Student: The target is an acetyltransferase from Bacillales, with the sequence MIIDNLESVKFRAAQRADLNFIAELESAPENAVFIQPWSIQKHELSLSNPDIRYFIIEAVPDDSPVGYIILAGLCSPHDSLELTRIVISRKGGGYGTAAFRLLKKWAFENVSANRLWLDVKTHNERAIYLYKKMGFTLEGTLRDCIKSGDTYESLHIMSLLRSEYD
The starting nanobody is EVKLVESGGGLVQPGGSLRLSCAASGSISRFNTMGWYRQTPGKQRDLVADIFIDGSTYYGDSVKGRFTISRDNTKNTVYLQMNSLKPEDTAVYYCYGETVKADDYWGQGTQVTVSS

This is the structural model for those sequences.
């Protein structure tokens, strides 16, 4: 789905051909410290799931792919949409901010969600800063919920409500 | 339409202090982020400090430990307390606010000059 916009990026519905791009981004060292890569098979199953939406983020003038988004909860009876992943391939161009502007519009105006939420590793200070700047509020922390080698990591749960967006 | 008006700028000696104020013509609770940027001639605006709707703050590296941002919702005003000022802090300081929909609002700027 292409969403008309005022920003430096647009969203395109992802297809199977896009999964190589997605897998390469997930395995890049700068991303792998913060997200768990999925197998191609898991991405294929998710792409066909009606509860899940994949977008490719494209830069506006040249349509080059600059990131991707995975959302879950389209079939939720609670109007609660999870931002499962957002990954930007080119930093410093304002693409993350632009993508979030479009995502909030899509979530609250097109999907009519009540709640857009995410989790983030507590040590991912850059992402936490961006999410706060985008209007997300910390709801709580899942303590030591991920085993990482001989250590444990925690996740913040953050959300944005329709009443805060409106 | 909310307007943002800065005050408190001026000339100060190195090591001195200034307090900038940013008065809003309406409720600042509409802003999910408010803050200060600064600009020296010929350069891009640099982040000085953010204050978020939940009260948490963020500072640019060059001012951390010396500057403090705060807000008073009853006065619809955001403050920047600037201590231990250096000549490198000389700039035009802009107040800004940003809504959840990413509409941004900017003040006109106030000059801060740190000089002997």
């Amino acid at each position: 789905m292409i969403i008309d916009n005022l920003e430096s990026v647009k969203f395109r519905a992802a297809q199977r051909a896009d999964l190589n791009f997605i897998a390469e981004l997930e395995s890049a060292p700068e991303n792998a410290v913060f997200i768990q890569p999925w197998s191609i098979q898991k991405h294929e199953l998710s792409l066909s799931n009606p509860d899940i939406r994949y977008f490719i983020i494209e830069a506006v003038p040249d349509d080059s792919p600059v990131g991707y988004i995975i959302l879950a909860g389209l079939c939720s009876p609670h109007d609660s949409l999870e931002l499962t992943r957002i990954v930007i391939s080119r930093k410093g161009g304002g693409y993350g901010t632009a993508a979030f502007r479009l995502l909030k519009k899509w979530a609250f105006e097109n999907v009519s969600a009540n709640r857009l939420w995410l989790d983030v590793k507590t040590h991912n200070e850059r992402a936490i800063y961006l999410y706060k700047k985008m209007g997300f509020t910390l709801e709580g922390t899942l303590r030591d919920c991920i085993k990482s080698g001989d250590t444990y990591e925690s996740l913040h749960i953050m959300s944005l409500l329709r009443s805060e967006y409106d | 339409e909310v307007k943002l008006v800065e005050s408190g700028g001026g000339l100060v000696q190195p090591g001195g202090s200034l307090r900038l104020s940013c008065a809003a013509s309406g409720s600042i609770s509409r802003f999910n982020t408010m803050g200060w940027y600064r600009q020296t001639p010929g350069k891009q605006r640099d982040l000085v400090a953010d204050i978020f709707i939940d009260g948490s703050t963020y500072y640019g590296d060059s001012v951390k430990g010396r500057f403090t941002i705060s807000r008073d919702n009853t006065k619809n005003t955001v403050y920047l307390q600037m201590n231990s000022l250096k000549p490198e802090d000389t700039a035009v300081y802009y107040c800004y606010g940003e809504t959840v929909k990413a509409d941004d609002y900017w003040g006109q700027g106030t000059q801060v000059t740190v000089s002997s």

Tutor: All structures and binding effects here come from computation, not measurement.

Student: Numbering sequentially along each chain, the first step is Y58V. The binder's Tyr58, in CDR2, rests against the target's Tyr129. Can I order it without worrying about losing binding?

Tutor: No, binding is predicted to drop, and the variant finds no reliable placement on the target. Short, branched valine may fit poorly against Tyr129, but that is only a guess. The starting design remains the running best.

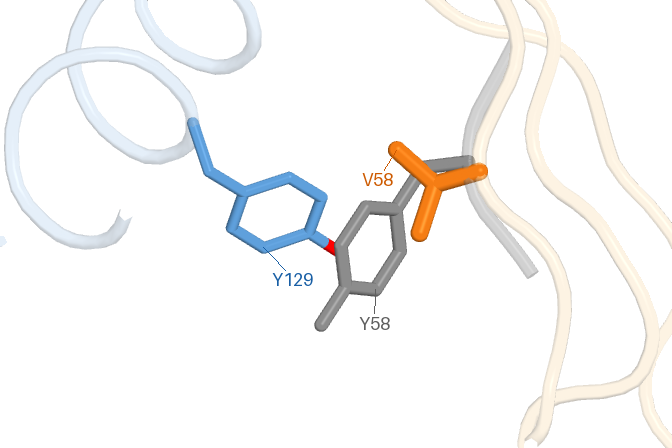
Y58V beside the target's Tyr129, with the old side chain gray, the new one orange and target residues blue. Only one of the repeated predictions is pictured each time, with dashes for its possible hydrogen bonds; the text follows the consensus of the predictions, so the two can differ.

Student: The binder's Phe52, also in CDR2, lies against the target's Tyr129, Lys132 and Lys133. Would you keep the F52H variant or drop it?

Tutor: Drop it; predicted binding suffers badly, and no dependable complex emerges. Histidine is smaller and more polar, so it probably makes a poor partner for the tyrosine ring and the hydrocarbon stems of the lysines.

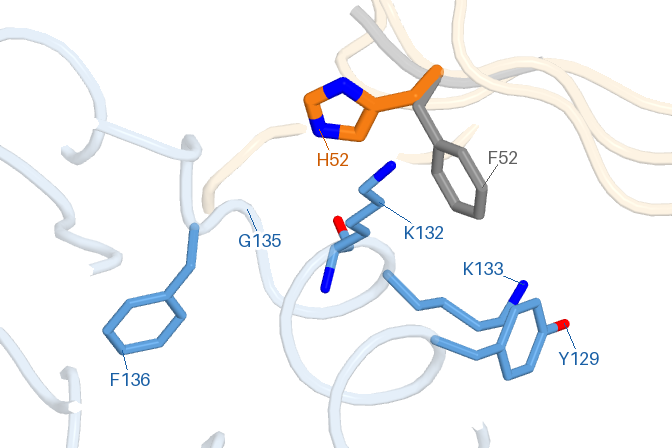
F52H laid onto the earlier design's pose, near the target's Tyr129, Lys132 and Lys133.

Student: Is F52R, at that same contact, worse at binding than the running best?

Tutor: Yes, it is predicted to be far worse, with no trustworthy binding arrangement. Arginine likely loses the ring's snug fit while bringing positive charge close to the target's lysines.

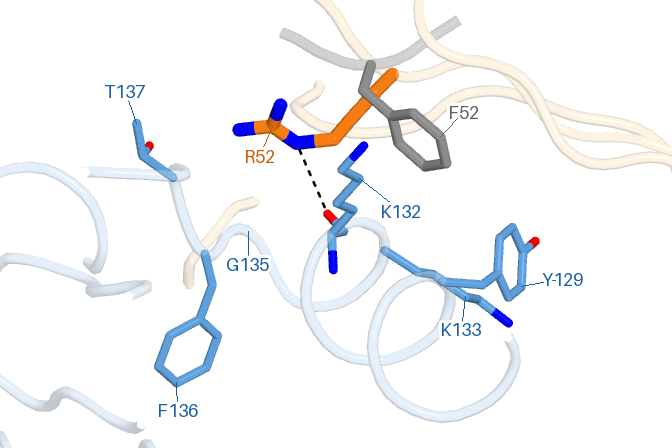
F52R near the target's Tyr129, Lys132 and Lys133.

Student: The binder's Asp50, in CDR2, hydrogen-bonds to the target's Tyr129 and forms a salt bridge with its Lys133. Assume D50F were introduced. Is binding predicted to drop?

Tutor: Yes, sharply, and the way the variant sits becomes uncertain. Phenylalanine can supply neither polar interaction, and it may crowd the site too.

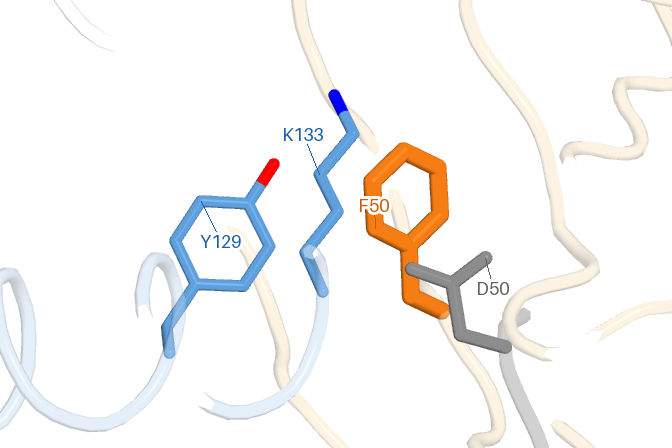
D50F beside the target's Tyr129 and Lys133.

Student: In CDR3, the binder's Lys101 leans on Tyr165, near the target's C-terminus. Is binding worse or better with K101F?

Tutor: Much worse, by the prediction, with no convincing docked structure. Lysine's flexible stem may suit Tyr165 better than a rigid ring, and its charge may suit the acidic residues nearby.

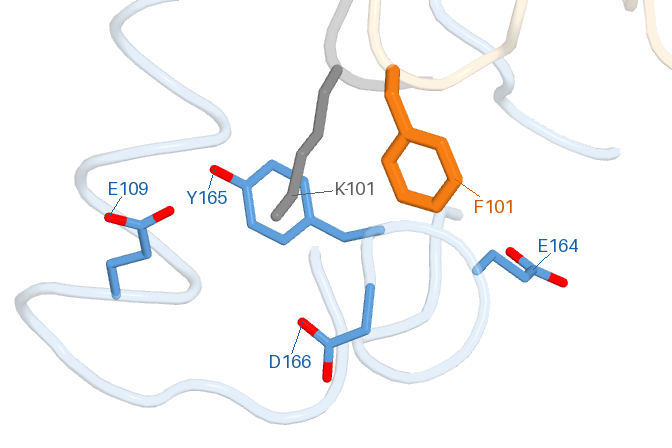
K101F among the target's Glu109, Glu164, Tyr165 and Asp166.

Student: The binder's Tyr96, in CDR3, hydrogen-bonds to the target's Lys133. Is binding preserved, improved or reduced following Y96F?

Tutor: Predicted binding is preserved, more or less. Without the hydroxyl, Phe96 only grazes Lys133. That bond seems dispensable, perhaps because the lysine has acidic partners on the binder. With no gain, the edit is not carried forward.

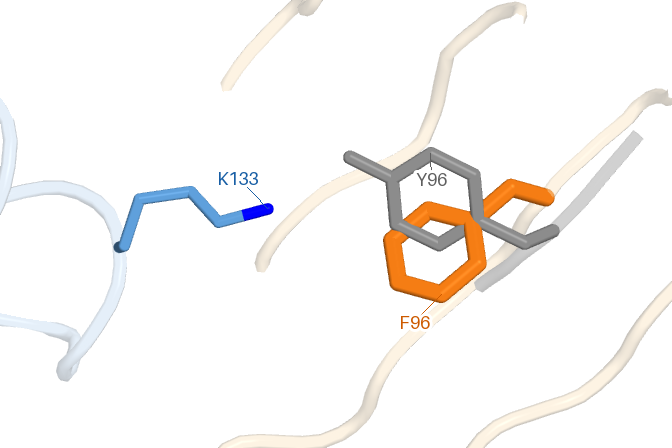
Y96F beside the target's Lys133.

Student: In CDR1, the binder's Asn32 hydrogen-bonds to the backbone of the target's Lys133 and sits against Gly135. Can I order N32F without risking binding?

Tutor: No, expect a large loss. The variant has no well-defined position on the target. This site lies close to the target's backbone, where there is probably too little room for a ring.

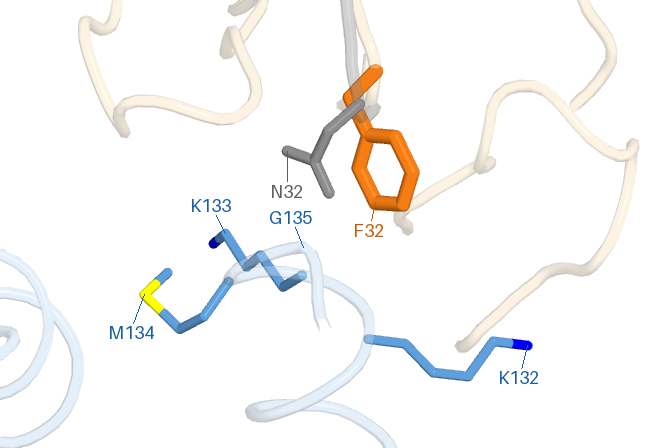
N32F near the target's Lys132, Lys133, Met134 and Gly135.

Student: The next step changes that same Asn32 together with the binder's Asp104, a CDR3 residue with no lasting target contact. Would you keep N32A/D104E or drop it?

Tutor: Keep it; predicted binding improves greatly, making this the running best. Glu104 forms a salt bridge with the target's Arg101, plausibly thanks to its longer reach. Ala32 just brushes the target from Lys132 to Gly135, and the binder's Thr33 now hydrogen-bonds to the Lys133 backbone, while the bond from the binder's Tyr96 disappears. Since the edits come together, neither can take the credit alone.

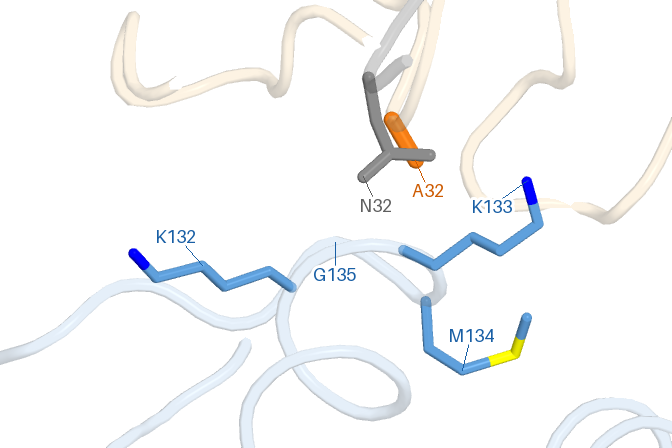
N32A near the target's Lys132, Lys133, Met134 and Gly135.

Student: With the binder's Ala32 only brushing that stretch, is A32Y worse at binding than the running best?

Tutor: Yes, far worse in the prediction, and no reliable complex forms. As with phenylalanine, a large ring seems not to fit here. Light contact need not mean spare room.

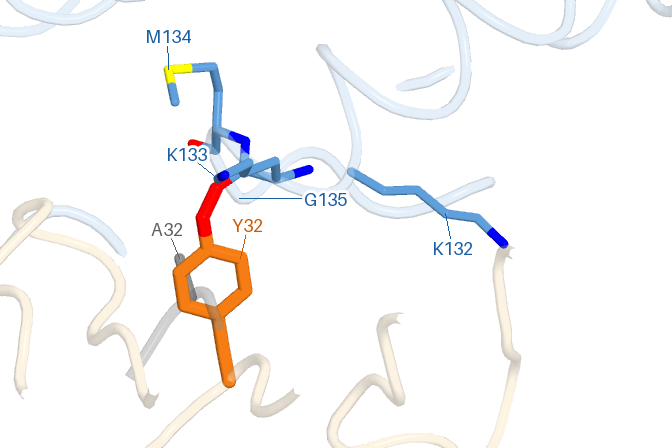
A32Y near the target's Lys132, Lys133, Met134 and Gly135.

Student: In the running best, the binder's Arg30, in CDR1, hydrogen-bonds to the backbone of the target's Asp166. Assume R30K were introduced. Is binding predicted to drop?

Tutor: No, it is predicted to stay about level. Lys30 makes no persistent contact, which suggests that this bond to the target's last residue adds little. Arg30 stays.

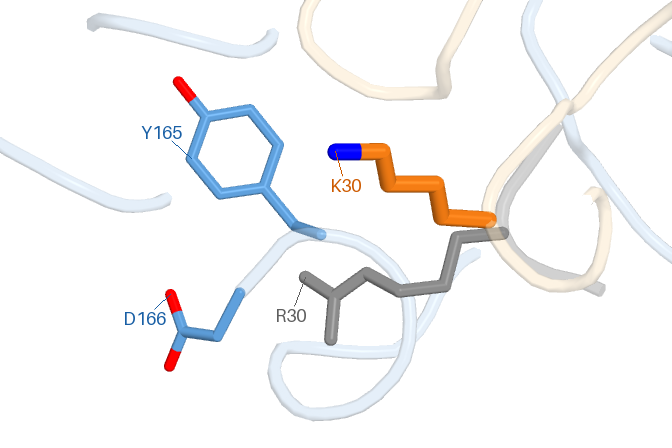
R30K near the target's Tyr165 and Asp166.

Student: The binder's Ile53, in CDR2, only skims the target's Gly135 and Thr137. Is binding worse or better with I53K?

Tutor: Predicted binding is better, and the edit joins the running best. Lys53 lies against Gly135, hydrogen-bonds to its backbone and forms a salt bridge with the target's Glu164. The binder's Tyr96 also regains its bond to the target's Lys133. A long, positive side chain apparently reaches polar partners that isoleucine cannot use.

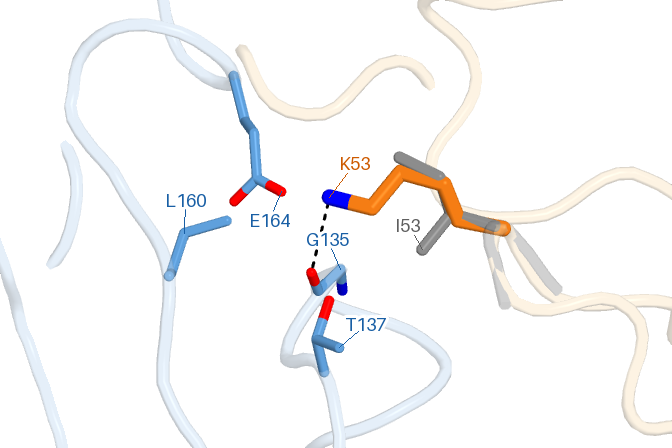
I53K among the target's Gly135, Thr137, Leu160 and Glu164.

Student: Now take that Lys53 along with the binder's Ser56, which hydrogen-bonds from CDR2 to the target's Lys132. Is binding preserved, improved or reduced following K53N/S56N?

Tutor: Greatly reduced, according to the prediction, so both edits are discarded. Asn53 loses hold of the target, and Asn56 hardly meets Lys132. A new salt bridge from the binder's Asp54 to Lys132 does not compensate. Asparagine probably lacks the reach and charge for Glu164, but either edit could be responsible.

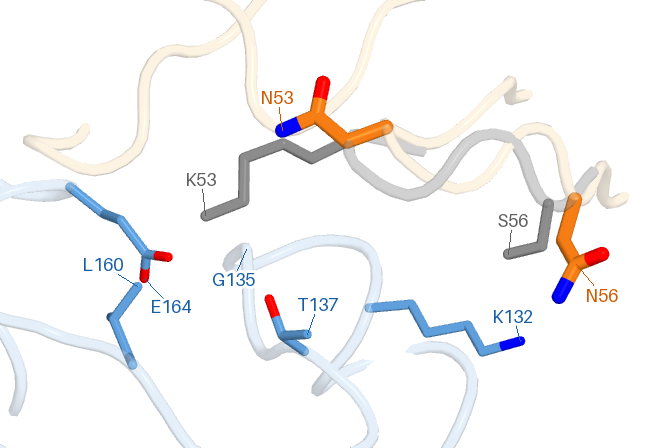
K53N/S56N near the target's Lys132, Gly135, Thr137 and Glu164.

Student: The binder's Tyr58 still rests on the target's Tyr129, and its Glu98, in CDR3, forms a salt bridge with the target's Arg101. Can I order Y58D/E98Q without worrying about binding?

Tutor: No, predicted binding drops, so the running best stands. Asp58 still contacts Tyr129, but Gln98 loses the bridge and only grazes the target's Thr97, Lys133 and Met134. The salt bridges from the binder's Asp50 and Glu104 vanish too, although its Tyr37 and Tyr96 make new contacts with Lys133. A disrupted charge network is a plausible cause, but the edits cannot be separated.

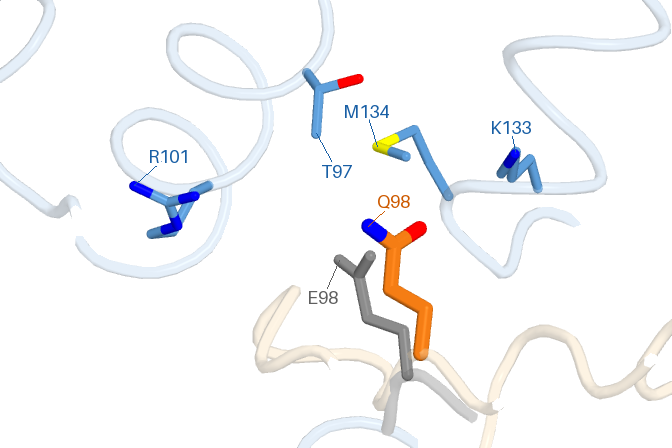
E98Q near the target's Thr97, Arg101, Lys133 and Met134.

Student: Back to the binder's Phe52, against the target's Tyr129, Lys132 and Lys133. Would you keep F52M or drop it?

Tutor: Drop it; predicted binding falls steeply, with no dependable placement. Methionine is hydrophobic, so that property alone seems insufficient. The flat shape of the ring probably matters as well.

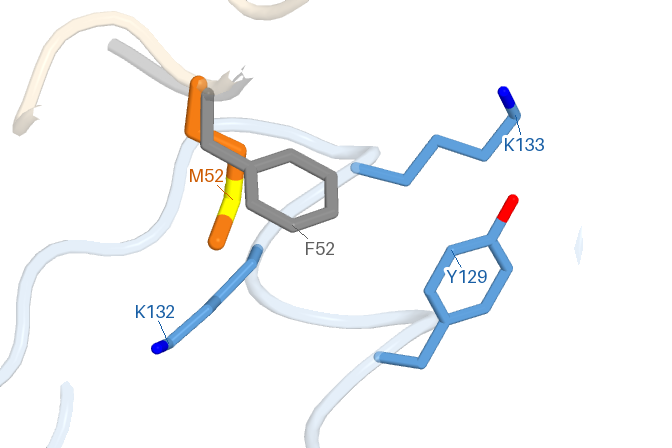
F52M laid onto the earlier design's pose, beside the target's Tyr129, Lys132 and Lys133.

Student: The binder's Ala102, in CDR3, sits against the target's Arg101. Is A102G worse at binding than the running best?

Tutor: No, it is predicted to be better, and it becomes the running best. Gly102 makes only faint contact with Arg101, so the contacts don't explain the gain. Glycine might let the loop settle more comfortably.

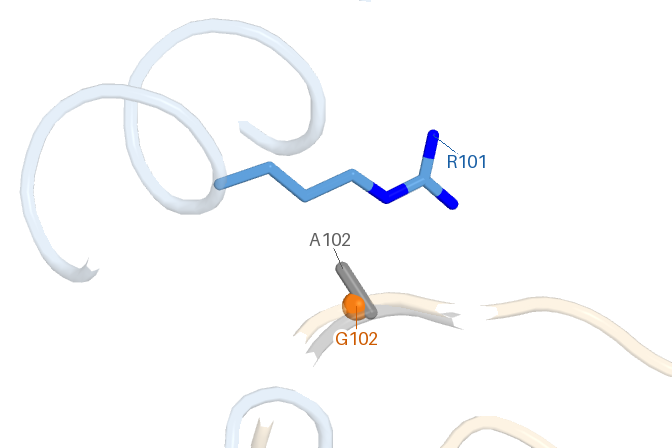
A102G beside the target's Arg101.

Student: The binder's Asp50 now presses on the target's Tyr129, hydrogen-bonds to it and pairs with Lys133. Assume D50Q were introduced. Is binding predicted to drop?

Tutor: Yes, it is, so Asp50 stays. Gln50 keeps the Tyr129 interactions but loses the salt bridge. The binder's Thr33 also lets go of Lys133, and its Glu104 no longer lies against the target's Arg101. Taken with the larger loss for phenylalanine, this suggests that both hydrogen bonding and negative charge count here.

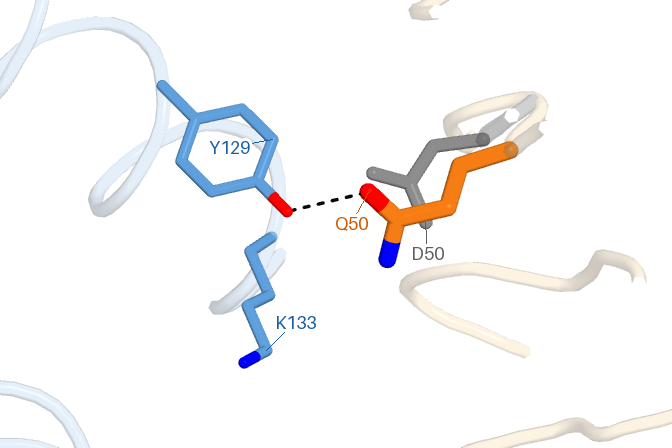
D50Q beside the target's Tyr129 and Lys133.

Student: And the binder's Tyr58, lying on the target's Tyr129: is binding worse or better with Y58P?

Tutor: Neither; predicted binding is about unchanged, and Tyr58 is retained. Pro58 still rests on Tyr129. The binder's Asp54 gains a salt bridge to the target's Lys132, while its Ser56 loses the bond to that lysine and its Asp50 sits less snugly on Tyr129. An aromatic side chain seems optional here, though the contacts don't show why proline is tolerated and valine is not.

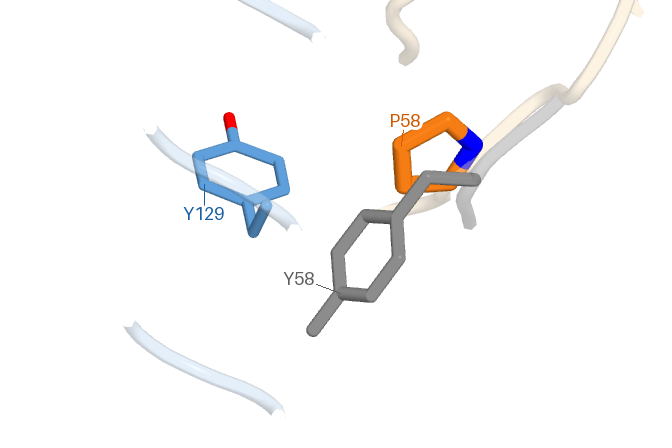
Y58P beside the target's Tyr129.

Student: Is binding preserved, improved or reduced following F52E, where the binder's ring meets the target's Tyr129, Lys132 and Lys133?

Tutor: The prediction is a severe reduction, with no credible bound structure. A negative charge might seem to suit the lysines, but every replacement tried here suggests that the site depends on a flat, nonpolar surface.

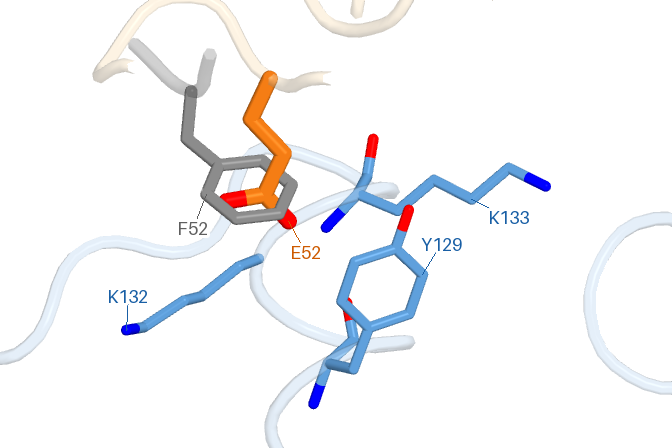
F52E beside the target's Tyr129, Lys132 and Lys133.

Student: Which design is best overall?

Tutor: The one carrying N32A/I53K/A102G/D104E, which is predicted to bind far better than the start and has a confidently modelled interface. Its sequence is EVKLVESGGGLVQPGGSLRLSCAASGSISRFATMGWYRQTPGKQRDLVADIFKDGSTYYGDSVKGRFTISRDNTKNTVYLQMNSLKPEDTAVYYCYGETVKGDEYWGQGTQVTVSS

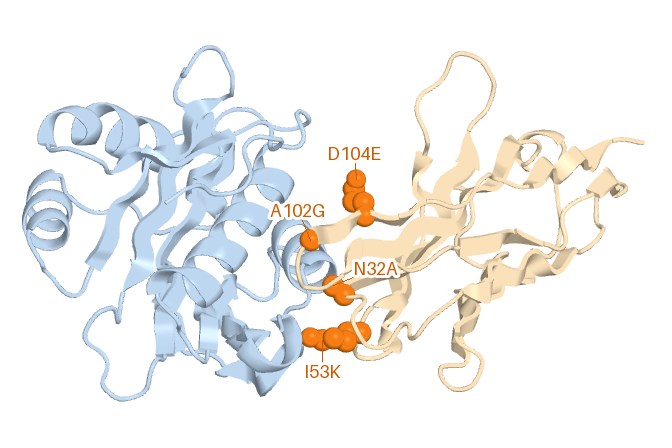
The whole final complex, with the target pale blue, the binder pale orange and the side chains that differ from the start as orange spheres.

Student: What does this target want from a binder?

Tutor: The predictions favor gripping the target's helical Tyr129, Lys132 and Lys133 with phenylalanine at binder position 52 and aspartate at 50, while the binder's Thr33 bonds to the Lys133 backbone. Around that core they favor complementary charges: the binder's Lys53 for the target's Glu164, and Glu98 and Glu104 for the target's Arg101, although those glutamates are never tested singly.

They also favor a small residue at binder position 32, glycine at 102 and lysine at 101, against the target's Tyr165. The binder's Val100 contacts the target's Lys104, Leu160, Glu164 and Tyr165, but its importance is untested. Binder positions 30 and 96 tolerate conservative changes, and 58 accepts tyrosine or proline. On these predictions, avoid replacing Phe52, removing the charge at 50, putting valine at 58, or placing bulky rings at 32, 50 or 101.